Biochemist: The starting design is a nanobody against a response regulator receiver protein from Thermaceae.

Target: MVDATSPPILVVSPSPTLKAQLELLVEELGLRWVSFSQAQEGLEFLKEHTPAAIILDEGLNPDAFAIAGRLKMIKRLRDVPLVLLVSEQNERTTITAEVSRVDHLLPKPIDRRRLKSLLRSLAHPRSENPLVD

Nanobody: QVQLVESGGGVVQAGGSLRLSCAASGSISNTYLIAWYRQAPGNVRRLVAAIDAGDGTTNYEDSVRGRFTISRDNAENTVSLQMNSLKPEDTAIYYCNVRFSSYRGEPSESSWGQGTQVTVSS

Computed backbone of the complex, before any changes:
């Protein structure tokens, strides 16, 4: 499962404890990560790197939905899976996520099984096709 | 490279207390979080208590709030977890962990101790 040359998962959250939870989960999957507490740090990273996936916390300043939308307008980043973590998953946040082209909207507190399954599928986004094997 | 060594685990009756200690060798100056995690049999490792390395803010899992206290001694380069009013559900392997800040696109790292067993009998 572990591929030391795979791009890392990017995690951006102002919450040290949420960041640590996400990092631990990524660690448990044998995946690499980079993490930042501020949106600007994540944006600087994205200028020069294409991560395997992006995890954003709704608590970011400025608005995490707006950040997601901006990233999806960049050709290199458009197809990078983007997960946004929200305090409430409701009709408003669902519609906003669709407009912002967020790929996965997940509520807090984090369901470890659901996020683990998602991250595993994102680390291997192509099929399990033997031709690629 | 930082090495972490936990101590202070053992067997204790419900209602009792234990104090866990974690000694760090090497620099932890580039960390953002220092924490205790625990893993009960058949379960995943979960955060128990943490100290923000920058401002010293502490955080606790709800089930231990008011019973456990995390503290840091910078002079001795140690982190402790005082565990009071222990319950059988606190039985787990307890791990010390430090998490390092990411720098300029380099993958982040963390360091783990080997763990210390805490067993609370009823």
């Amino acid at each position: 499962m572990v591929d030391a040359t795979s791009p890392p998962i990017l995690v951006v959250s102002p919450s040290p404890t949420l960041k640590a939870q996400l990092e631990l989960l990524v660690e448990e999957l044998g995946l690499r990560w980079v993490s930042f507490s501020q949106a600007q740090e994540g944006l600087e990273f994205l200028k020069e790197h294409t991560p395997a996936a992006i995890i954003l916390d709704e608590g970011l300043n400025p608005d995490a939905f707006a950040i997601a939308g901006r990233l999806k307008m960049i050709k290199r980043l458009r197809d990078v899976p983007l997960v946004l973590l929200v305090s409430e998953q409701n009709e408003r946040t669902t519609i906003t996520a669709e407009v912002s082209r967020v790929d996965h909207l997940l509520p807090k507190p984090i369901d470890r099984r659901r996020l683990k399954s998602l991250l595993r599928s994102l680390a291997h986004p192509r099929s399990e096709n033997p031709l690629v094997d | 490279q930082v090495q972490l060594v936990e101590s202070g685990g053992g067997v204790v009756q419900a209602g009792g207390s234990l104090r866990l200690s974690c000694a760090a060798s090497g620099s932890i100056s580039n960390t953002y979080l220092i924490a205790w995690y625990r893993q009960a049999p058949g379960n995943v490792r979960r955060l128990v208590a943490a100290i923000d390395a920058g401002d010293g803010t502490t955080n606790y899992e709800d089930s231990v709030r008011g019973r456990f206290t995390i503290s840091r001694d910078n002079a001795e380069n140690t982190v402790s977890l005082q565990m009071n009013s222990l319950k059988p559900e606190d039985t787990a392997i307890y791990y010390c962990n430090v998490r390092f800040s990411s720098y300029r696109g380099e993958p982040s790292e963390s360091s783990w101790g080997q763990g210390t067993q805490v067993t609370v009998s009823s």

How does it sit?

Structural biologist: All structures and binding effects here are predictions, and experiments might disagree. Numbering is sequential, without an antibody scheme.

In CDR1, Y32 lies against target P16, K19 and E23, hydrogen-bonding to E23 and the A20 backbone. In CDR3, R99 forms salt bridges with target E23 and E27, while S108 pairs backbone to backbone with target strand residue W33. Framework Y37 and W112 cover the target's helical L24.

Biochemist: What happens with binder mutations L33T, P107E and S110R?

Structural biologist: They are predicted to be strongly deleterious. R110 trades serine's hydrogen bond to target E27 for a salt bridge, but position 33 loses target P16 and position 107 loses target R32. The pose shifts, and binder Y32 gives up several contacts. The new charge pair apparently cannot compensate.

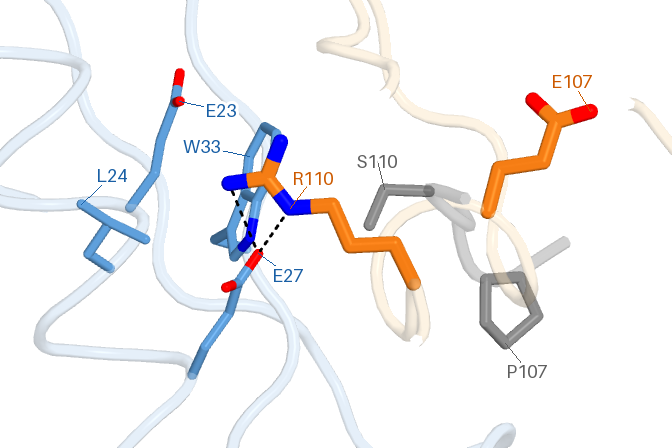
S110R and P107E near target E23, L24, E27 and W33, with the old binder overlaid on the new pose, old side chains gray, new ones orange and target residues blue. Only one of the repeated predictions is pictured each time, with dashes for its possible hydrogen bonds; the text follows the consensus of the predictions, so the two can differ.

Biochemist: And Y32R, S102R and S108Q?

Structural biologist: These are expected to hurt badly. They replace the aromatic ring against the target helix and two small CDR3 residues bonded to the backbone of target S35 and W33. Long side chains may fit poorly there, but no reliable pose emerges.

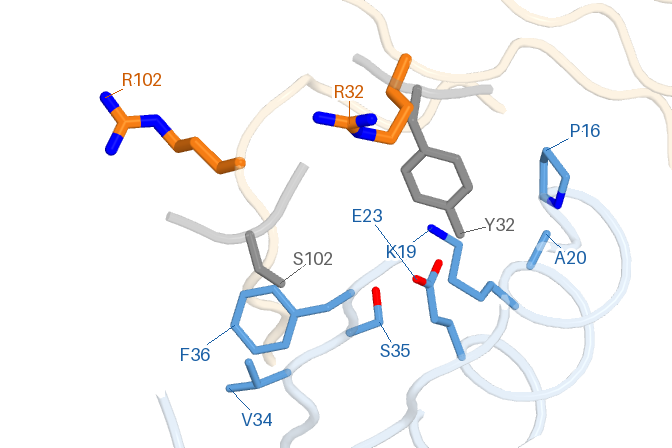
Y32R and S102R with target P16, K19, E23, S35 and F36.

Biochemist: What about L33V, P107S and S108E?

Structural biologist: The prediction is strongly deleterious. The original residues rest on target P16, R32 and W33, respectively. Shortening leucine and removing proline's rigid ring could loosen that fit, though the variant's placement is uncertain.

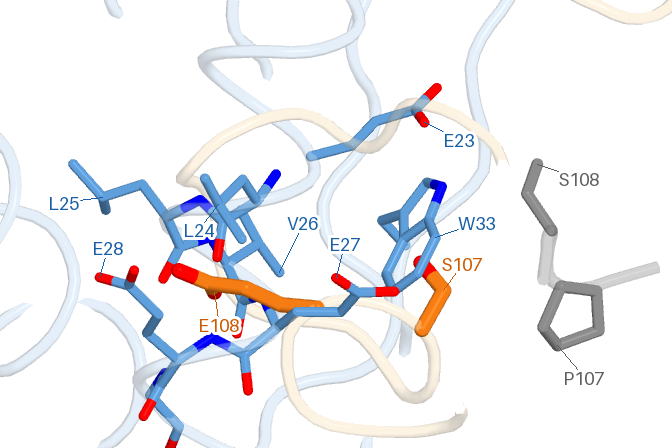
P107S and S108E, overlaid on the earlier pose, with target E23, E27 and W33.

Biochemist: How do R99S, P107D and S110A fare?

Structural biologist: They are expected to hurt greatly. No dependable pose results, but serine cannot reproduce R99's salt bridges, and alanine lacks the hydroxyl that S110 offers target E27. The acidic helix face plausibly loses its partners.

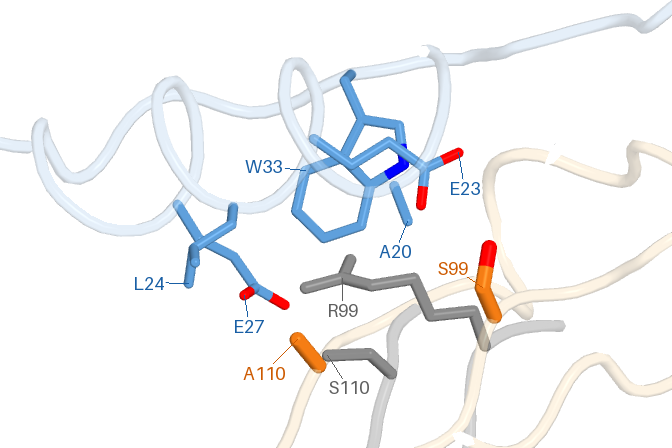
R99S and S110A on the earlier pose, beside target E23, L24 and E27.

Biochemist: What do I28T and E109Y do?

Structural biologist: The pair is predicted to be beneficial and becomes the baseline. CDR1 position 28 has no lasting target contact either way, and CDR3 position 109 only grazes target W33 before and after. Binder S102 gains packing against target V34. Removing a negative charge might suit this acidic site, but the contacts do not establish which mutation matters.

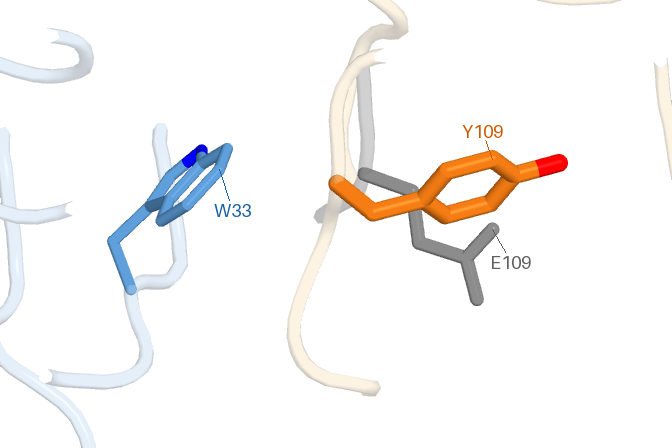
E109Y beside target W33.

Biochemist: From that baseline, what about S102A, G105S and P107L?

Structural biologist: This variant is expected to hurt considerably. A102 keeps target F36 but loses V34 and the hydrogen bond to the S35 backbone. S105 loses glycine's faint contacts, and L107 meets target P8 and R32 instead of R32 and V34. Binder S108 gains a bond to the target S35 backbone, while R99 leaves target L24. The missing hydroxyl or altered loop shape could be responsible.

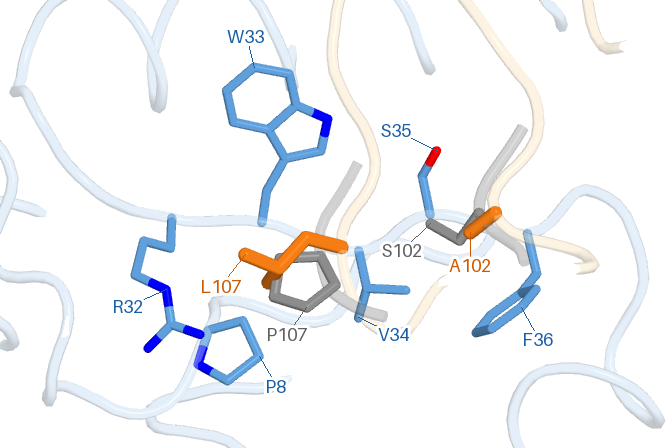
P107L and S102A with target P8, R32, V34, S35 and F36.

Biochemist: And D52Y with S102V?

Structural biologist: They are predicted to be highly deleterious. CDR2's D52 only brushes target P16, while S102 bonds to the target backbone. Valine's side chain cannot make that bond, and tyrosine adds bulk, but without a trustworthy pose the cause stays open.

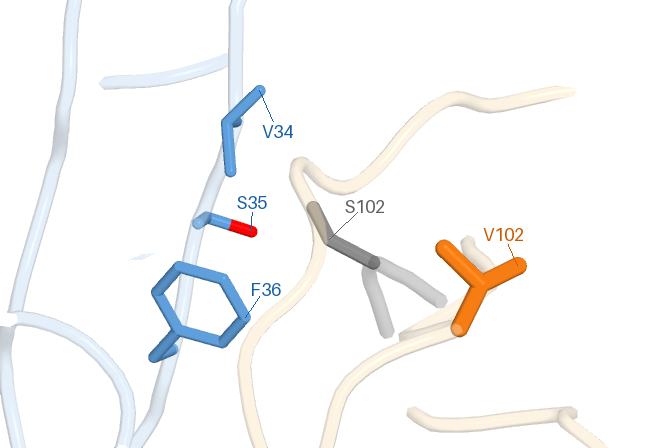
S102V on the earlier pose, near target V34, S35 and F36.

Biochemist: How about E106D and Y109N?

Structural biologist: A large deleterious effect is predicted. These CDR3 positions still just skim target V34 and W33, so their own contacts explain little. Elsewhere, binder Y32 loses its hydrogen bond to the target A20 backbone, and W112 its bond to target E27, suggesting an indirect effect.

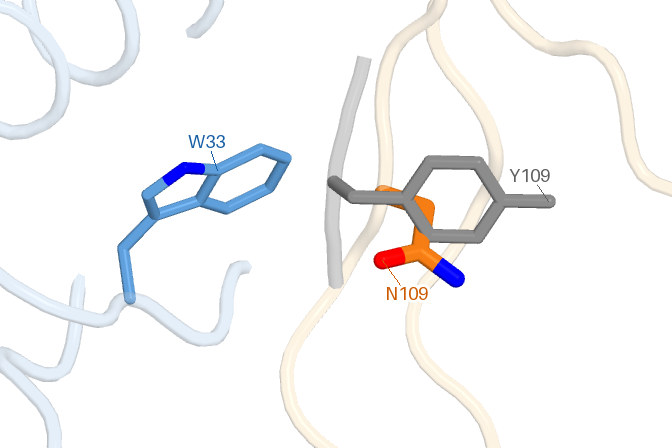
Y109N beside target W33.

Biochemist: What follows from R99L, P107Q and S108M?

Structural biologist: They are expected to hurt severely. Leucine offers nothing to the target glutamates that R99 pairs with, while the other mutations replace compact residues against target R32, W33 and V34. The new contacts cannot be assigned reliably.

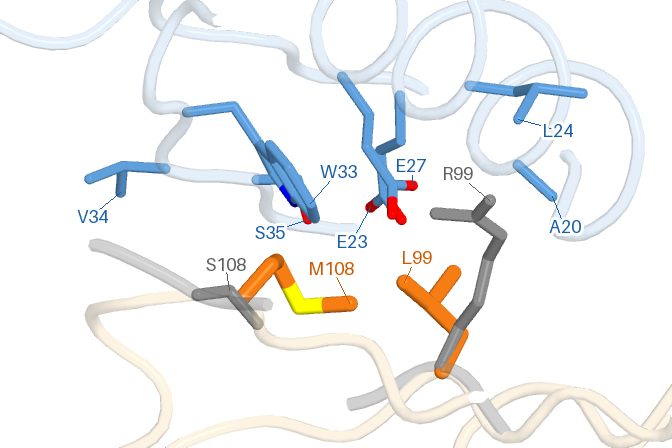
R99L and S108M on the earlier pose, with target E23, E27 and W33.

Biochemist: And F100S with P107G?

Structural biologist: That pair is predicted to be strongly deleterious. G107 loses proline's packing against target R32 and V34. F100 has no persistent target contact, and its replacement merely grazes target W33. Binder S101 gains a bond to the target S35 backbone, but binder Y32, R99 and S102 all lose interactions. Proline and phenylalanine may help shape CDR3.

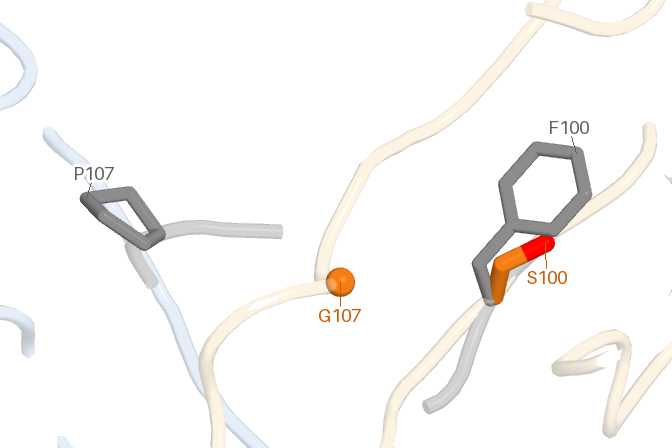
P107G and F100S, with the old binder overlaid on the new pose.

Biochemist: What about Y32H and R99Y?

Structural biologist: They are expected to hurt a great deal. Both original residues engage target E23. Histidine has less reach than Y32, and tyrosine lacks R99's charge, which may explain why no convincing pose appears.

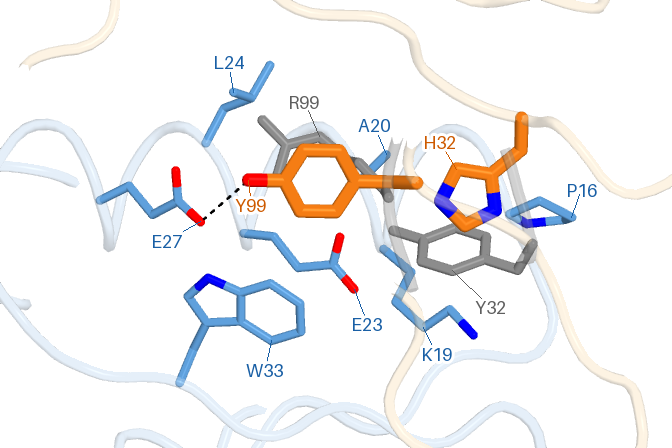
R99Y and Y32H with target K19, A20, E23 and E27.

Biochemist: How do R99E and F100L compare?

Structural biologist: The prediction is severely deleterious. Glutamate would put a negative charge where arginine bridges target E23 and E27. Repulsion is plausible, although the placement is unresolved and F100L might also disturb the loop.

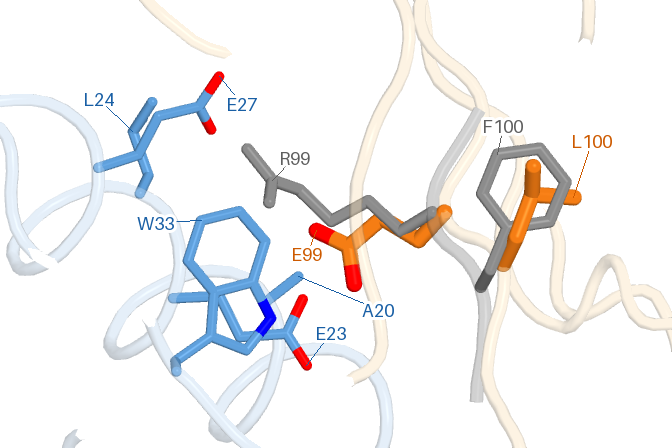
R99E and F100L on the earlier pose, near target E23, L24 and E27.

Biochemist: And L33V, S102A and S110Y?

Structural biologist: These are expected to hurt substantially. They shorten the side chain on target P16, remove the hydroxyl bonded to target S35, and introduce a large ring near target E27. With no credible pose, any could contribute.

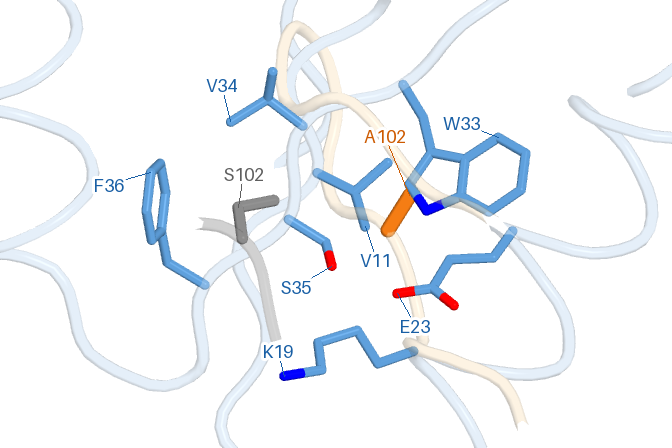
S102A on the earlier pose, with target V34, S35 and F36.

Biochemist: What happens with G105D, E106D and S108T?

Structural biologist: They are predicted to be highly deleterious. G105 and E106 lightly touch target V34, while S108 pairs with target W33. Losing glycine's flexibility or adding a branched side chain might distort that pairing, but the new arrangement is uncertain.

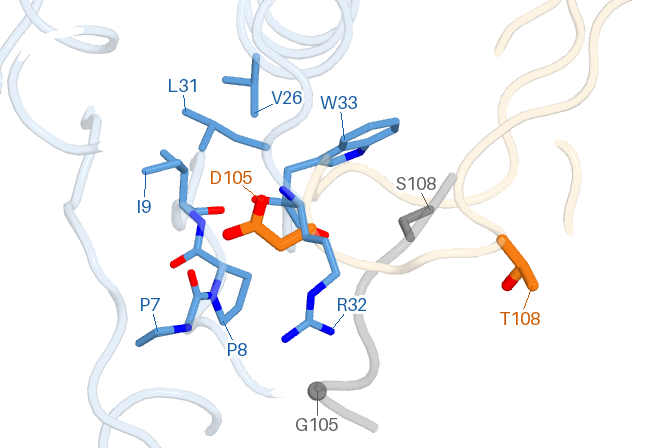
G105D and S108T on the earlier pose, near target P8, R32 and W33.

Biochemist: How about D52L, S102Y and S108I?

Structural biologist: This combination is expected to hurt sharply. Small polar residues near target P16, S35 and W33 become larger and more hydrophobic. They may crowd the close approach needed for hydrogen bonding, though no firm pose supports that explanation.

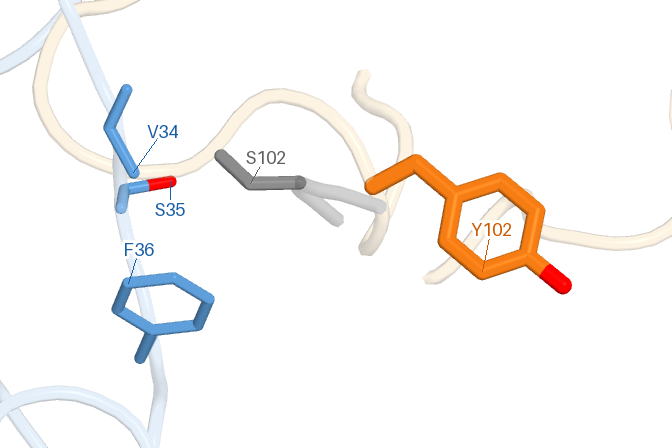
S102Y on the earlier pose, beside target V34, S35 and F36.

Biochemist: And Y32V, D52V and R99F?

Structural biologist: A strongly deleterious effect is predicted. The binder cannot be placed with confidence. D52 makes little contact in the baseline, but Y32 and R99 supply hydrogen bonds and salt bridges to the target helix, which hydrophobic packing probably cannot replace.

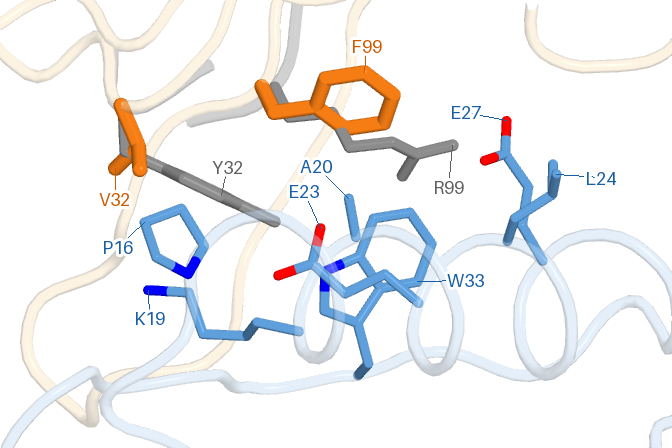
R99F and Y32V on the earlier pose, with target P16, A20, E23 and E27.

Biochemist: What do T58A, S101N and E106T do?

Structural biologist: They are predicted to be strongly beneficial and join the baseline. CDR2 position 58 remains without stable target contact, N101 begins to brush target S35, and T106 skims target V34 as glutamate does.

The larger changes lie elsewhere. Binder Y32 gives up target P16 and the A20 backbone for a hydrogen bond to W33 and packing against S35. Binder L33 gains target A20, while R99 loses target L24. The loops may settle more favorably, but no single mutation can be credited.

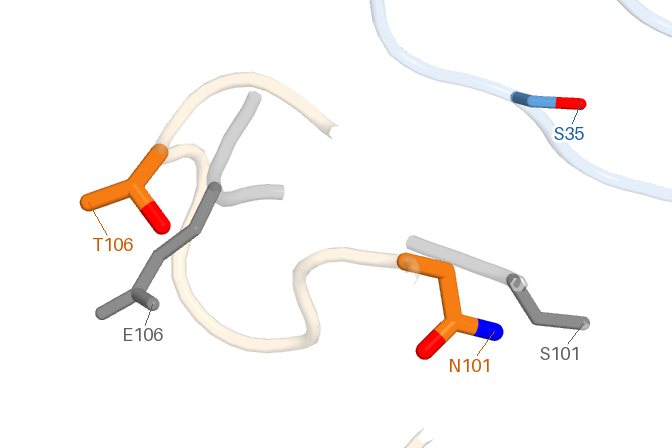
E106T and S101N with target S35.

Biochemist: Which design comes out best overall?

Structural biologist: The one carrying I28T, T58A, S101N, E106T and E109Y: QVQLVESGGGVVQAGGSLRLSCAASGSTSNTYLIAWYRQAPGNVRRLVAAIDAGDGTANYEDSVRGRFTISRDNAENTVSLQMNSLKPEDTAIYYCNVRFNSYRGTPSYSSWGQGTQVTVSS

Together these mutations are expected to help greatly relative to the start, and the interface is predicted with confidence.

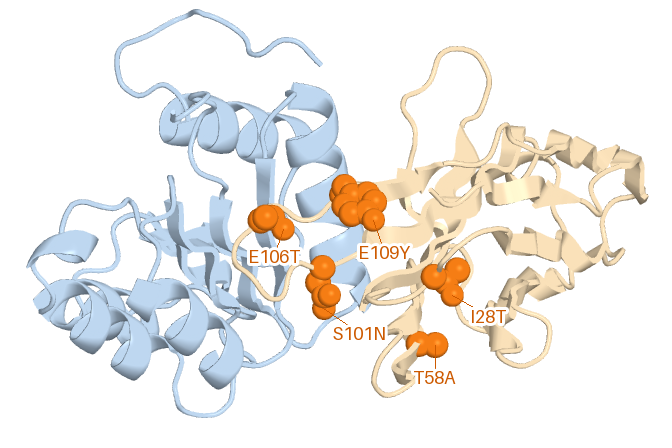
The whole final complex, with the target pale blue, the binder pale orange and the mutated side chains as orange spheres.

Biochemist: So what does this target want from a binder?

Structural biologist: The predictions favor a positive charge and hydrogen-bond donors facing the acidic helix. In the final design, binder R99 forms a salt bridge with target E23 and bonds to the K19 and A20 backbone. Binder Y32 links target E23 and W33, while S110 and W112 bond to target E27.

Around them, binder L33, Y37, L47, A50 and W112 provide nonpolar surface against target P16, T17, A20 and L24. Binder D52 and E61 add hydrogen bonds to target S37 and Q21. Along the target strand, the predictions favor a rigid P107 and a small S108 for backbone pairing.

They disfavor combinations that remove R99's charge, replace Y32, P107 or S102, or enlarge S108 and S110, although no mutation appears alone. The favorable variants keep those residues and change positions with little or no direct contact.